# Substitutions in a minibinder against acyl carrier protein

The target is acyl carrier protein from Pseudomonadota.

Target sequence: MSPVSQILSDSLATILENVSTETPIEFNSDTNILDFVDSFAIVDLLLETEGRLETEFGRYVPLADDTIFDAEKSPLRKWSTWISYVESRLAE

Starting binder sequence: SLVESVKNFDKEYFNRILDRVMSGFAAGKYTPRAVILILVFMRDGVIEMLSKLDEFVAKGEITEEEKERARKLLEEALKDVIEAIKEAEN

Backbone model:
Amino acid sequence: MSPVSQILSDSLATILENVSTETPIEFNSDTNILDFVDSFAIVDLLLETEGRLETEFGRYVPLADDTIFDAEKSPLRKWSTWISYVESRLAE
Amino acid sequence: SLVESVKNFDKEYFNRILDRVMSGFAAGKYTPRAVILILVFMRDGVIEMLSKLDEFVAKGEITEEEKERARKLLEEALKDVIEAIKEAEN
């Protein structure tokens, strides 16, 4: 598993422990993260992810933009697009 | 679910997230545009919960007592996030 994929998995797991103990174990490429988190947990997820990315890569990579908060276009709607989104932001 | 979010609204969790957002802004981690996007998203979530309270009671999904608890806490959260938006705009 890539460092980015591991960071995103760990970040989501941390957030889900805060909001629910009945979290599905399975993370596949089609998982819609928005099925498991509400508005505030999305913000918490962004903050946790940014912190872990900063620790791993030594620099701050902002993740918030218009598309993340758009319920129809968000990369959070599919696990694989969430990974791709974060990877593209790291490459910038 | 939105019903569970209203029923079990955790004001301390909300406060912790809001504090982390505003601390990040003060530390220069967010542009003003980025922090406003985050805060407006949080504000809109609170507004949605407030707008559904009467409906949830009418459907029997929450009690009147749960509604009054949620309304008090959500109104406080709304005030807090609106103040944060004003701070970020200035």

All structures here are predictions, and each effect on binding is computed from the modelled interface rather than measured.

## M42F

The substitution M42F, in helix 3 of the binder, ranks worse than its parent, the starting design. Met42 lies against target Phe40 and Val43, and phenylalanine reaches the same residues, so the contacts alone do not explain the result. A flexible chain may fit this hydrophobic surface better than a rigid ring.

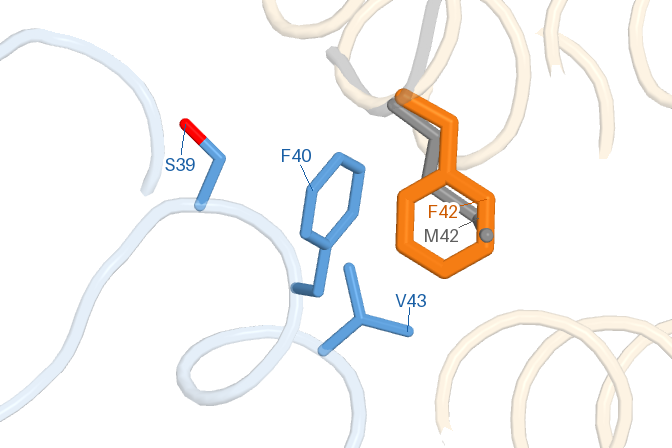
M42F beside target Ser39, Phe40 and Val43, with the old side chain gray, the new one orange and target residues blue. Throughout, dashed lines are the polar contacts of just the one model drawn; the text goes by what most predictions agree on, which may be fewer bonds.

## V21L

With V21L, in helix 2, predicted affinity is essentially unchanged. Either side chain meets target Leu47. Elsewhere, binder Tyr13 gains a contact with target Asn18, while binder Tyr30 loses its hydrogen bond to target Glu50. The extra carbon brings no net benefit, and valine stays.

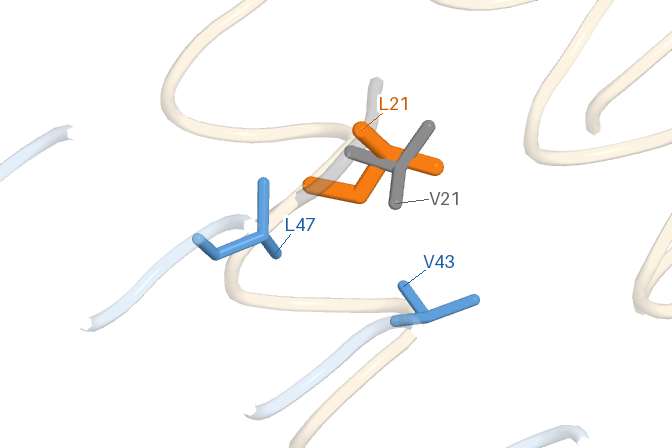
V21L with target Val43 and Leu47.

## Y13H

The helix 2 mutant Y13H is expected to be a weaker binder. Tyr13 rests against target Val19 and Asp44 and hydrogen bonds to the latter. Histidine preserves the bond but gives up the packing, which suggests that the larger ring contributes along with the polar group. Tyrosine is retained.

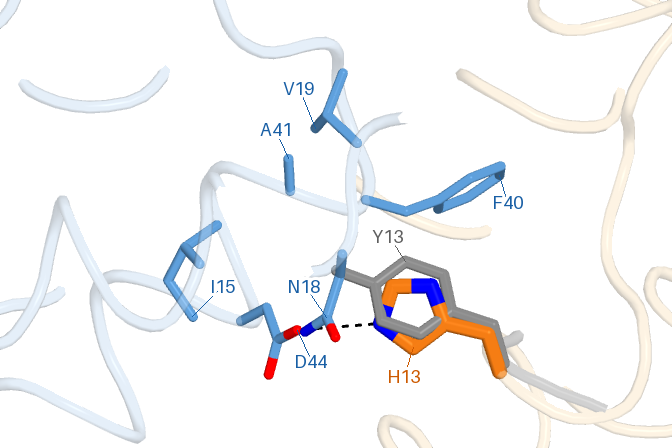
Y13H among target residues including Asn18, Val19 and Asp44.

## F41M

The modelled interface deteriorates with F41M, in helix 3. The parent's Phe41 spreads across target Ser39, Ile42, Val43 and Phe69, whereas methionine reaches only Phe69. Hydrophobic character alone seems insufficient here: covering this patch probably takes the breadth of the ring.

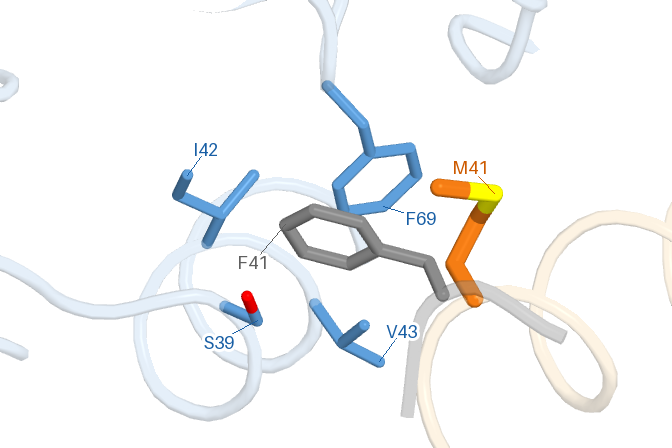
F41M facing target Ser39, Ile42, Val43 and Phe69.

## Y30F, F41T and V46T

Combining Y30F, in the loop before helix 3, with F41T and V46T in that helix weakens predicted binding. Lacking a hydroxyl, Phe30 trades the hydrogen bond to target Glu50 for contact with target Leu47 and Tyr60. Thr41 keeps only target Phe69, Thr46 scarcely reaches target Phe40, and binder Tyr13 loses target Val19. The reduced coverage at position 41 recalls F41M, although no single substitution can be blamed.

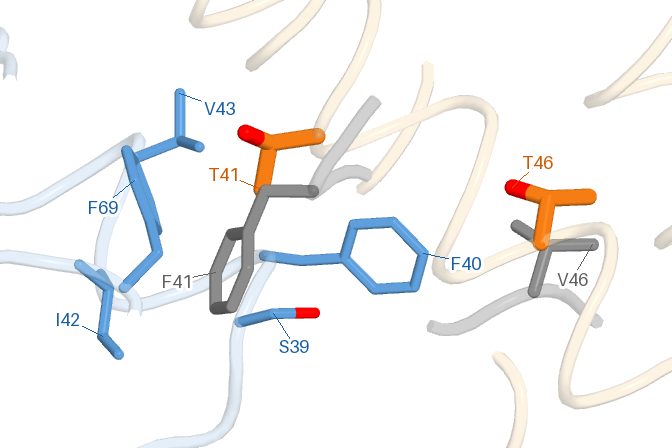
F41T and V46T with target Ser39, Phe40, Ile42, Val43 and Phe69.

## S5K

S5K, in helix 1, ranks about level with the parent. The serine's hydrogen bond to target Asp38 gives way to a salt bridge and packing with the same residue. A charge pair must repay the cost of displacing water and ordering a long side chain, which may be why this one adds nothing. Serine remains.

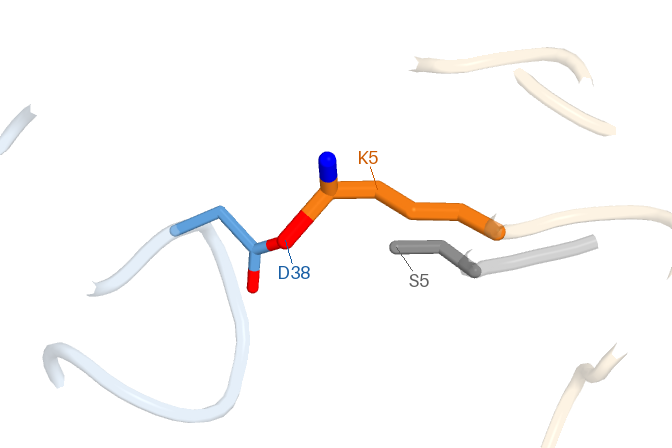
S5K next to target Asp38.

## R20P, L37S and V46P

Predicted affinity decreases when R20P in helix 2 accompanies L37S and V46P in helix 3. Pro20 still touches target Leu47 but cannot replace the arginine's salt bridges to target Asp44 and Glu48. Ser37 hydrogen bonds to target Asp66, where leucine lay across Asp65, Asp66 and Phe69. Pro46 stays against target Phe40.

Elsewhere, binder Tyr13 gains target Ala41, binder Ile17 loses target Phe40, and binder Lys29 no longer pairs with target Glu54. Proline also disrupts helical hydrogen bonding, so backbone strain and lost contacts are both plausible causes.

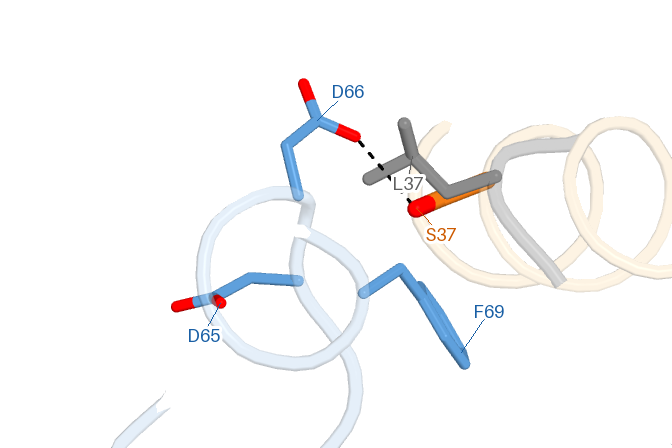
L37S with target Asp65, Asp66 and Phe69.

## F9W, R20Y and I38V

The mutant carrying F9W in the first loop, R20Y in helix 2 and I38V in helix 3 ranks far worse. In the parent, Phe9 meets target Phe40, Arg20 pairs with target Asp44 and Glu48, and Ile38 sits against target Val43, Ala64 and Phe69. The mutant cannot be placed reliably on the target, so its contacts cannot be read or the damage apportioned. The starting design is still the parent.

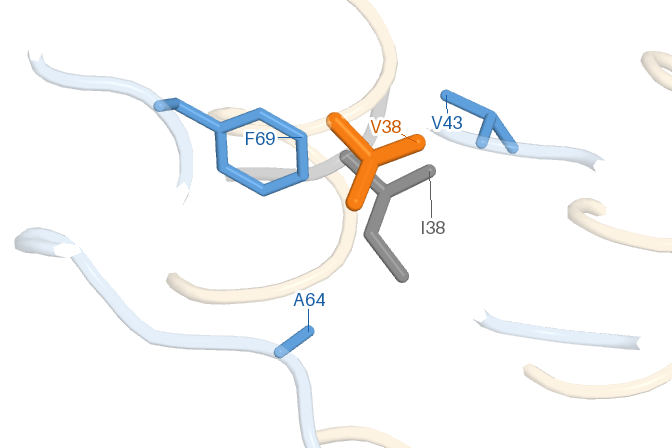
I38V with target Val43, Ala64 and Phe69.

## K29H

Predicted binding is stronger with K29H, in the loop between helices 2 and 3. Histidine gives up the lysine's salt bridge to target Glu54 but stays against target Tyr60. The neighboring binder residue, Tyr30, gains packing with target Glu50 and Pro62 and a hydrogen bond to target Tyr60. The shorter side chain may let the loop settle more closely. This mutant becomes the parent.

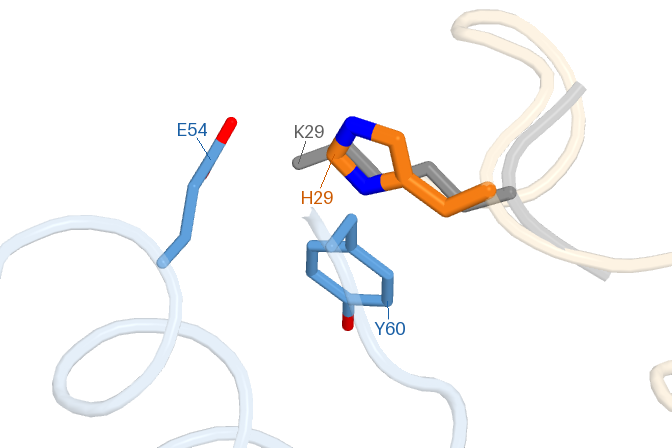
K29H near target Glu54 and Tyr60.

## H29N

At the same loop position, H29N makes no appreciable difference to the ranking. Asparagine contacts target Tyr60 as histidine does, suggesting that a compact polar side chain suffices without a ring. His29 is kept.

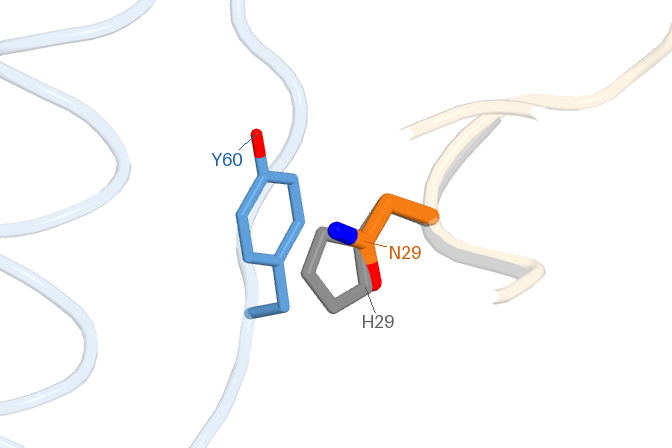
H29N beside target Tyr60.

## H29Y

H29Y lowers predicted affinity. Tyrosine also lies against target Tyr60, but binder Arg20 loses its salt bridge to target Glu48. The local contact offers no explanation, though the results with lysine, histidine and asparagine fit a preference for shorter side chains in this loop position.

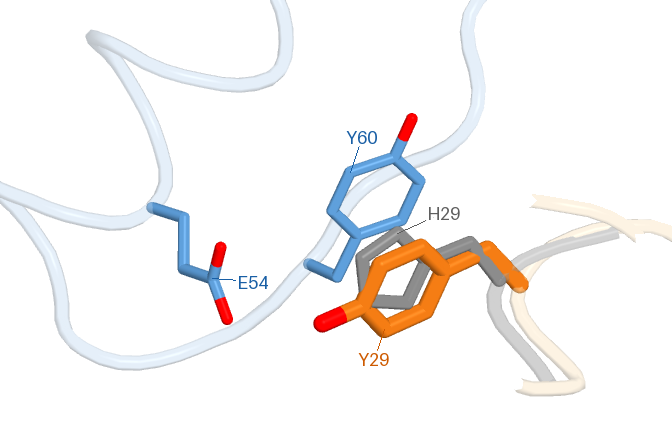
H29Y with target Glu54 and Tyr60.

## G24L

The modelled interface improves with G24L, in helix 2. Glycine makes no lasting contact, whereas leucine reaches target Tyr60. The added nonpolar packing, and perhaps leucine's greater helix propensity, appear to outweigh the loss of binder Arg20's salt bridge to target Glu48 and binder Tyr30's hydrogen bond to target Tyr60. That salt bridge is thus unlikely to explain H29Y by itself. The parent now carries G24L and K29H.

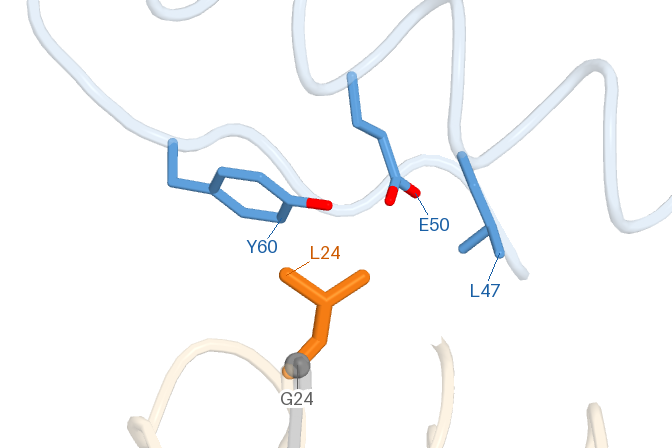
G24L facing target Leu47, Glu50 and Tyr60.

## S5A

Predicted binding holds steady with S5A, in helix 1. Alanine cannot make the serine's hydrogen bond and only grazes target Asp38. Taken with S5K, this implies that the polar contact contributes little. The parent is unchanged.

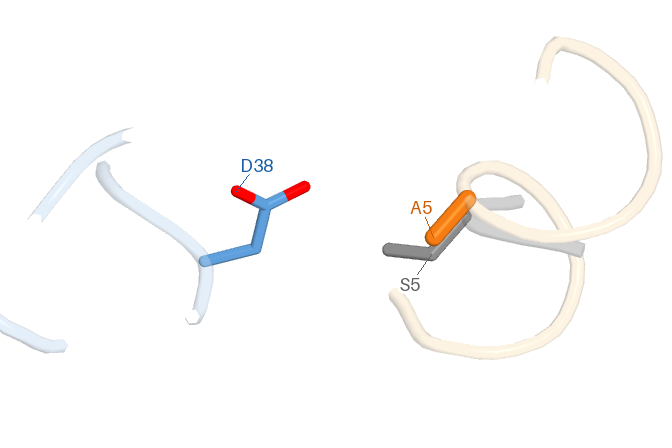
S5A next to target Asp38.

## S5Y, H29W and V46Y

With S5Y in helix 1, H29W in the loop and V46Y in helix 3, the mutant is expected to be a much weaker binder. Tyr5 contacts target Phe40 in place of Asp38, while Tyr46 hardly meets that ring and binder Phe9 loses it. Trp29 remains on target Tyr60. Binder Ile17 exchanges target Val43 for Leu47, whose backbone accepts a new hydrogen bond from binder Arg20. Crowding around target Phe40 is a reasonable inference, but the bulky tryptophan may also contribute.

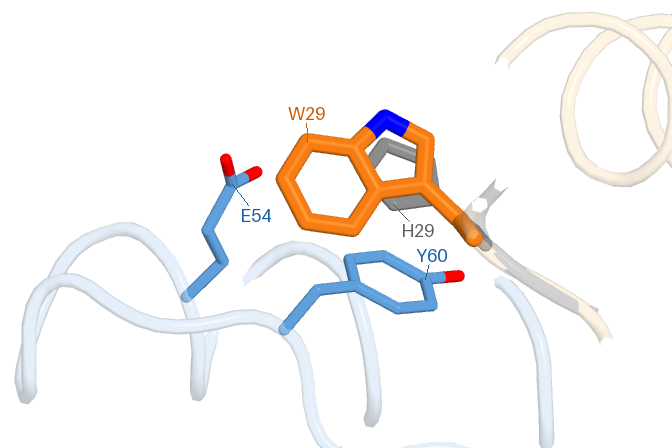
H29W with target Glu54 and Tyr60.

## I38F

Predicted affinity falls sharply with I38F, in helix 3. Phenylalanine keeps the isoleucine's contacts with target Val43, Ala64 and Phe69 and adds target Leu46 and Leu47, while binder Tyr30 gains packing with target Tyr60. These gains do not account for the outcome. The ring may be too large for the space, and touching more residues need not mean fitting them better. Ile38 stays.

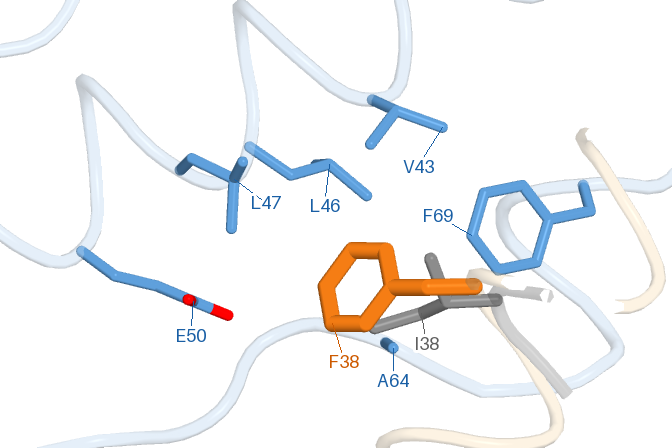
I38F among target Val43, Leu46, Leu47, Glu50, Ala64 and Phe69.

## I17L, A34E and G45E

Together, I17L in helix 2 and A34E and G45E in helix 3 strengthen predicted binding. Leu17 keeps target Phe40 and Asp44 but loses Val43. Glu34 reaches target Pro62, where alanine had no stable partner. Glu45 lies along target Ser39 and Phe40, which glycine only brushed, and hydrogen bonds to that serine. Binder Ser5 loses its bond to target Asp38.

Although the target is acidic, the glutamates may help by extending their carbon chains over unused surface. The individual effects are not separated, and all three substitutions pass into the parent.

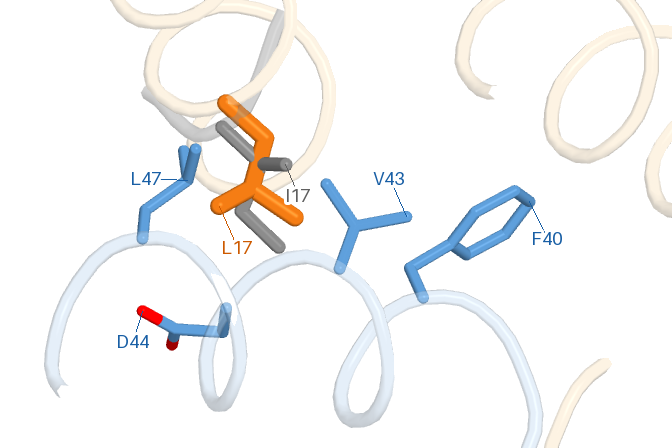
I17L with target Phe40, Val43, Asp44 and Leu47.

## F14Y

F14Y, in helix 2, leaves the modelled interface about as good as before. Both rings rest on target Phe40, and the added hydroxyl finds no partner on the target. Phenylalanine is retained.

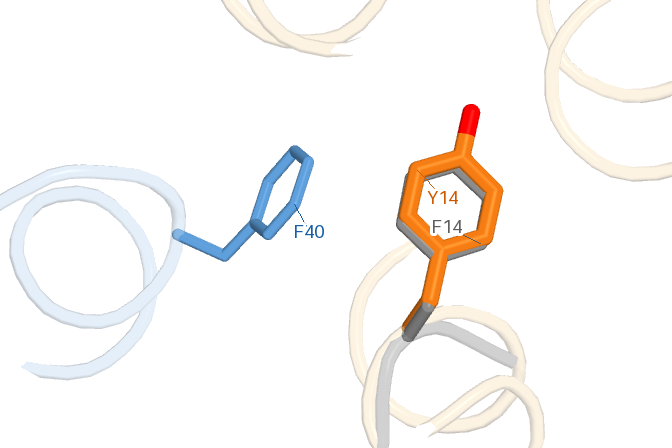
F14Y beside target Phe40.

## S1D, Y13R and F14A

The combination of S1D at the amino terminus with Y13R and F14A in helix 2 ranks worse. Asp1 loses the serine's marginal contact with target Asp38. Arg13 forms a salt bridge to target Asp44 in place of the tyrosine's hydrogen bond and packing, and Ala14 still touches target Phe40.

Binder Leu17 and Leu24 gain target Val43 and Leu47, respectively, while binder Met42 loses target Val43 and binder Met49 loses target Phe40. Removing the aromatic rings may unsettle the packing, but the cause is not isolated.

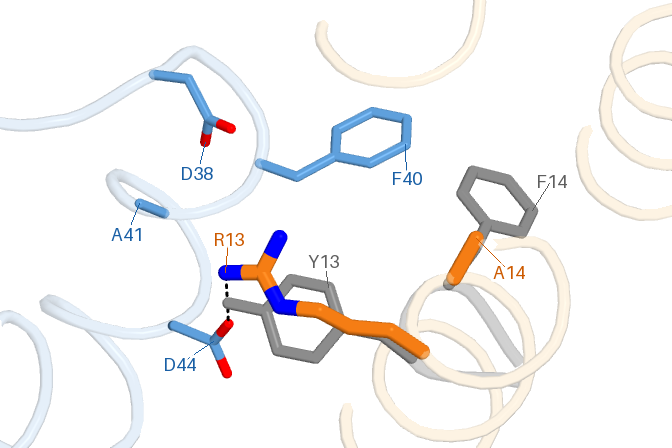
Y13R and F14A with target Asp38, Phe40, Ala41 and Asp44.

## R33K

The helix 3 mutant R33K is expected to bind about as well as the parent. Arg33 forms a salt bridge with target Asp66, which lysine only just reaches, so this pair appears to matter little. The parent keeps its arginine.

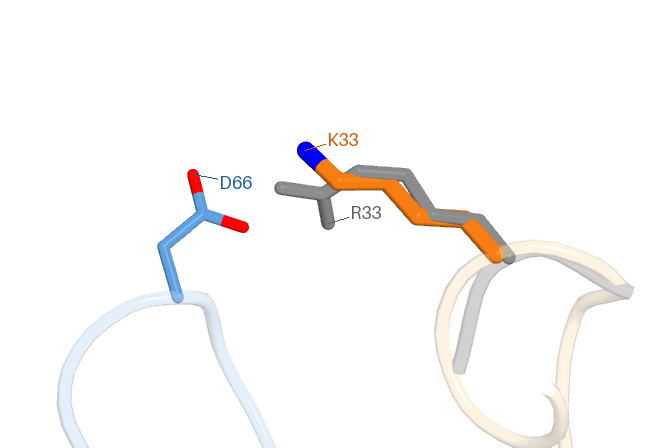
R33K near target Asp66.

## The resulting design

The best design carries I17L, G24L, K29H, A34E and G45E. It ranks far better than the starting binder, and its interface is predicted with confidence.

Final binder sequence: SLVESVKNFDKEYFNRLLDRVMSLFAAGHYTPREVILILVFMRDEVIEMLSKLDEFVAKGEITEEEKERARKLLEEALKDVIEAIKEAEN

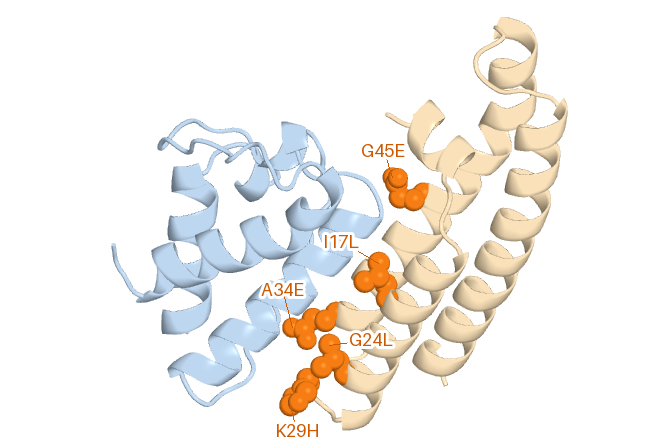
The final complex, with the target pale blue, the binder pale orange and side chains that differ from the start as orange spheres.

## What this target wants from a binder

The predictions favor well-fitted hydrophobic packing around target Phe40, Val43 and Phe69. Binder Phe9, Phe14, Leu17, Met42, Val46 and Met49 surround target Phe40, while binder Ile38 and Phe41 cover target Val43 and Phe69. Shape matters: position 41 does better with a ring than with methionine, position 42 shows the reverse, and position 38 strongly prefers isoleucine to phenylalanine. Position 14 accepts phenylalanine or tyrosine, and position 21 valine or leucine.

Near target Tyr60, the models favor leucine at binder position 24 and a compact polar residue, histidine or asparagine, at 29. Target Asp44 is served by binder Tyr13, which both packs and hydrogen bonds, and by binder Arg20, whose role is not tested alone. Glutamates at binder positions 34 and 45 are favored as a set with Leu17.

The models are largely indifferent to salt bridges with target Asp38 and Asp66, so added positive charge is no sure gain on this acidic protein. They disfavor large rings at binder positions 29, 38 and 42, smaller side chains at 13 and 41, and the combinations that put proline into helices or several bulky aromatics into the interface.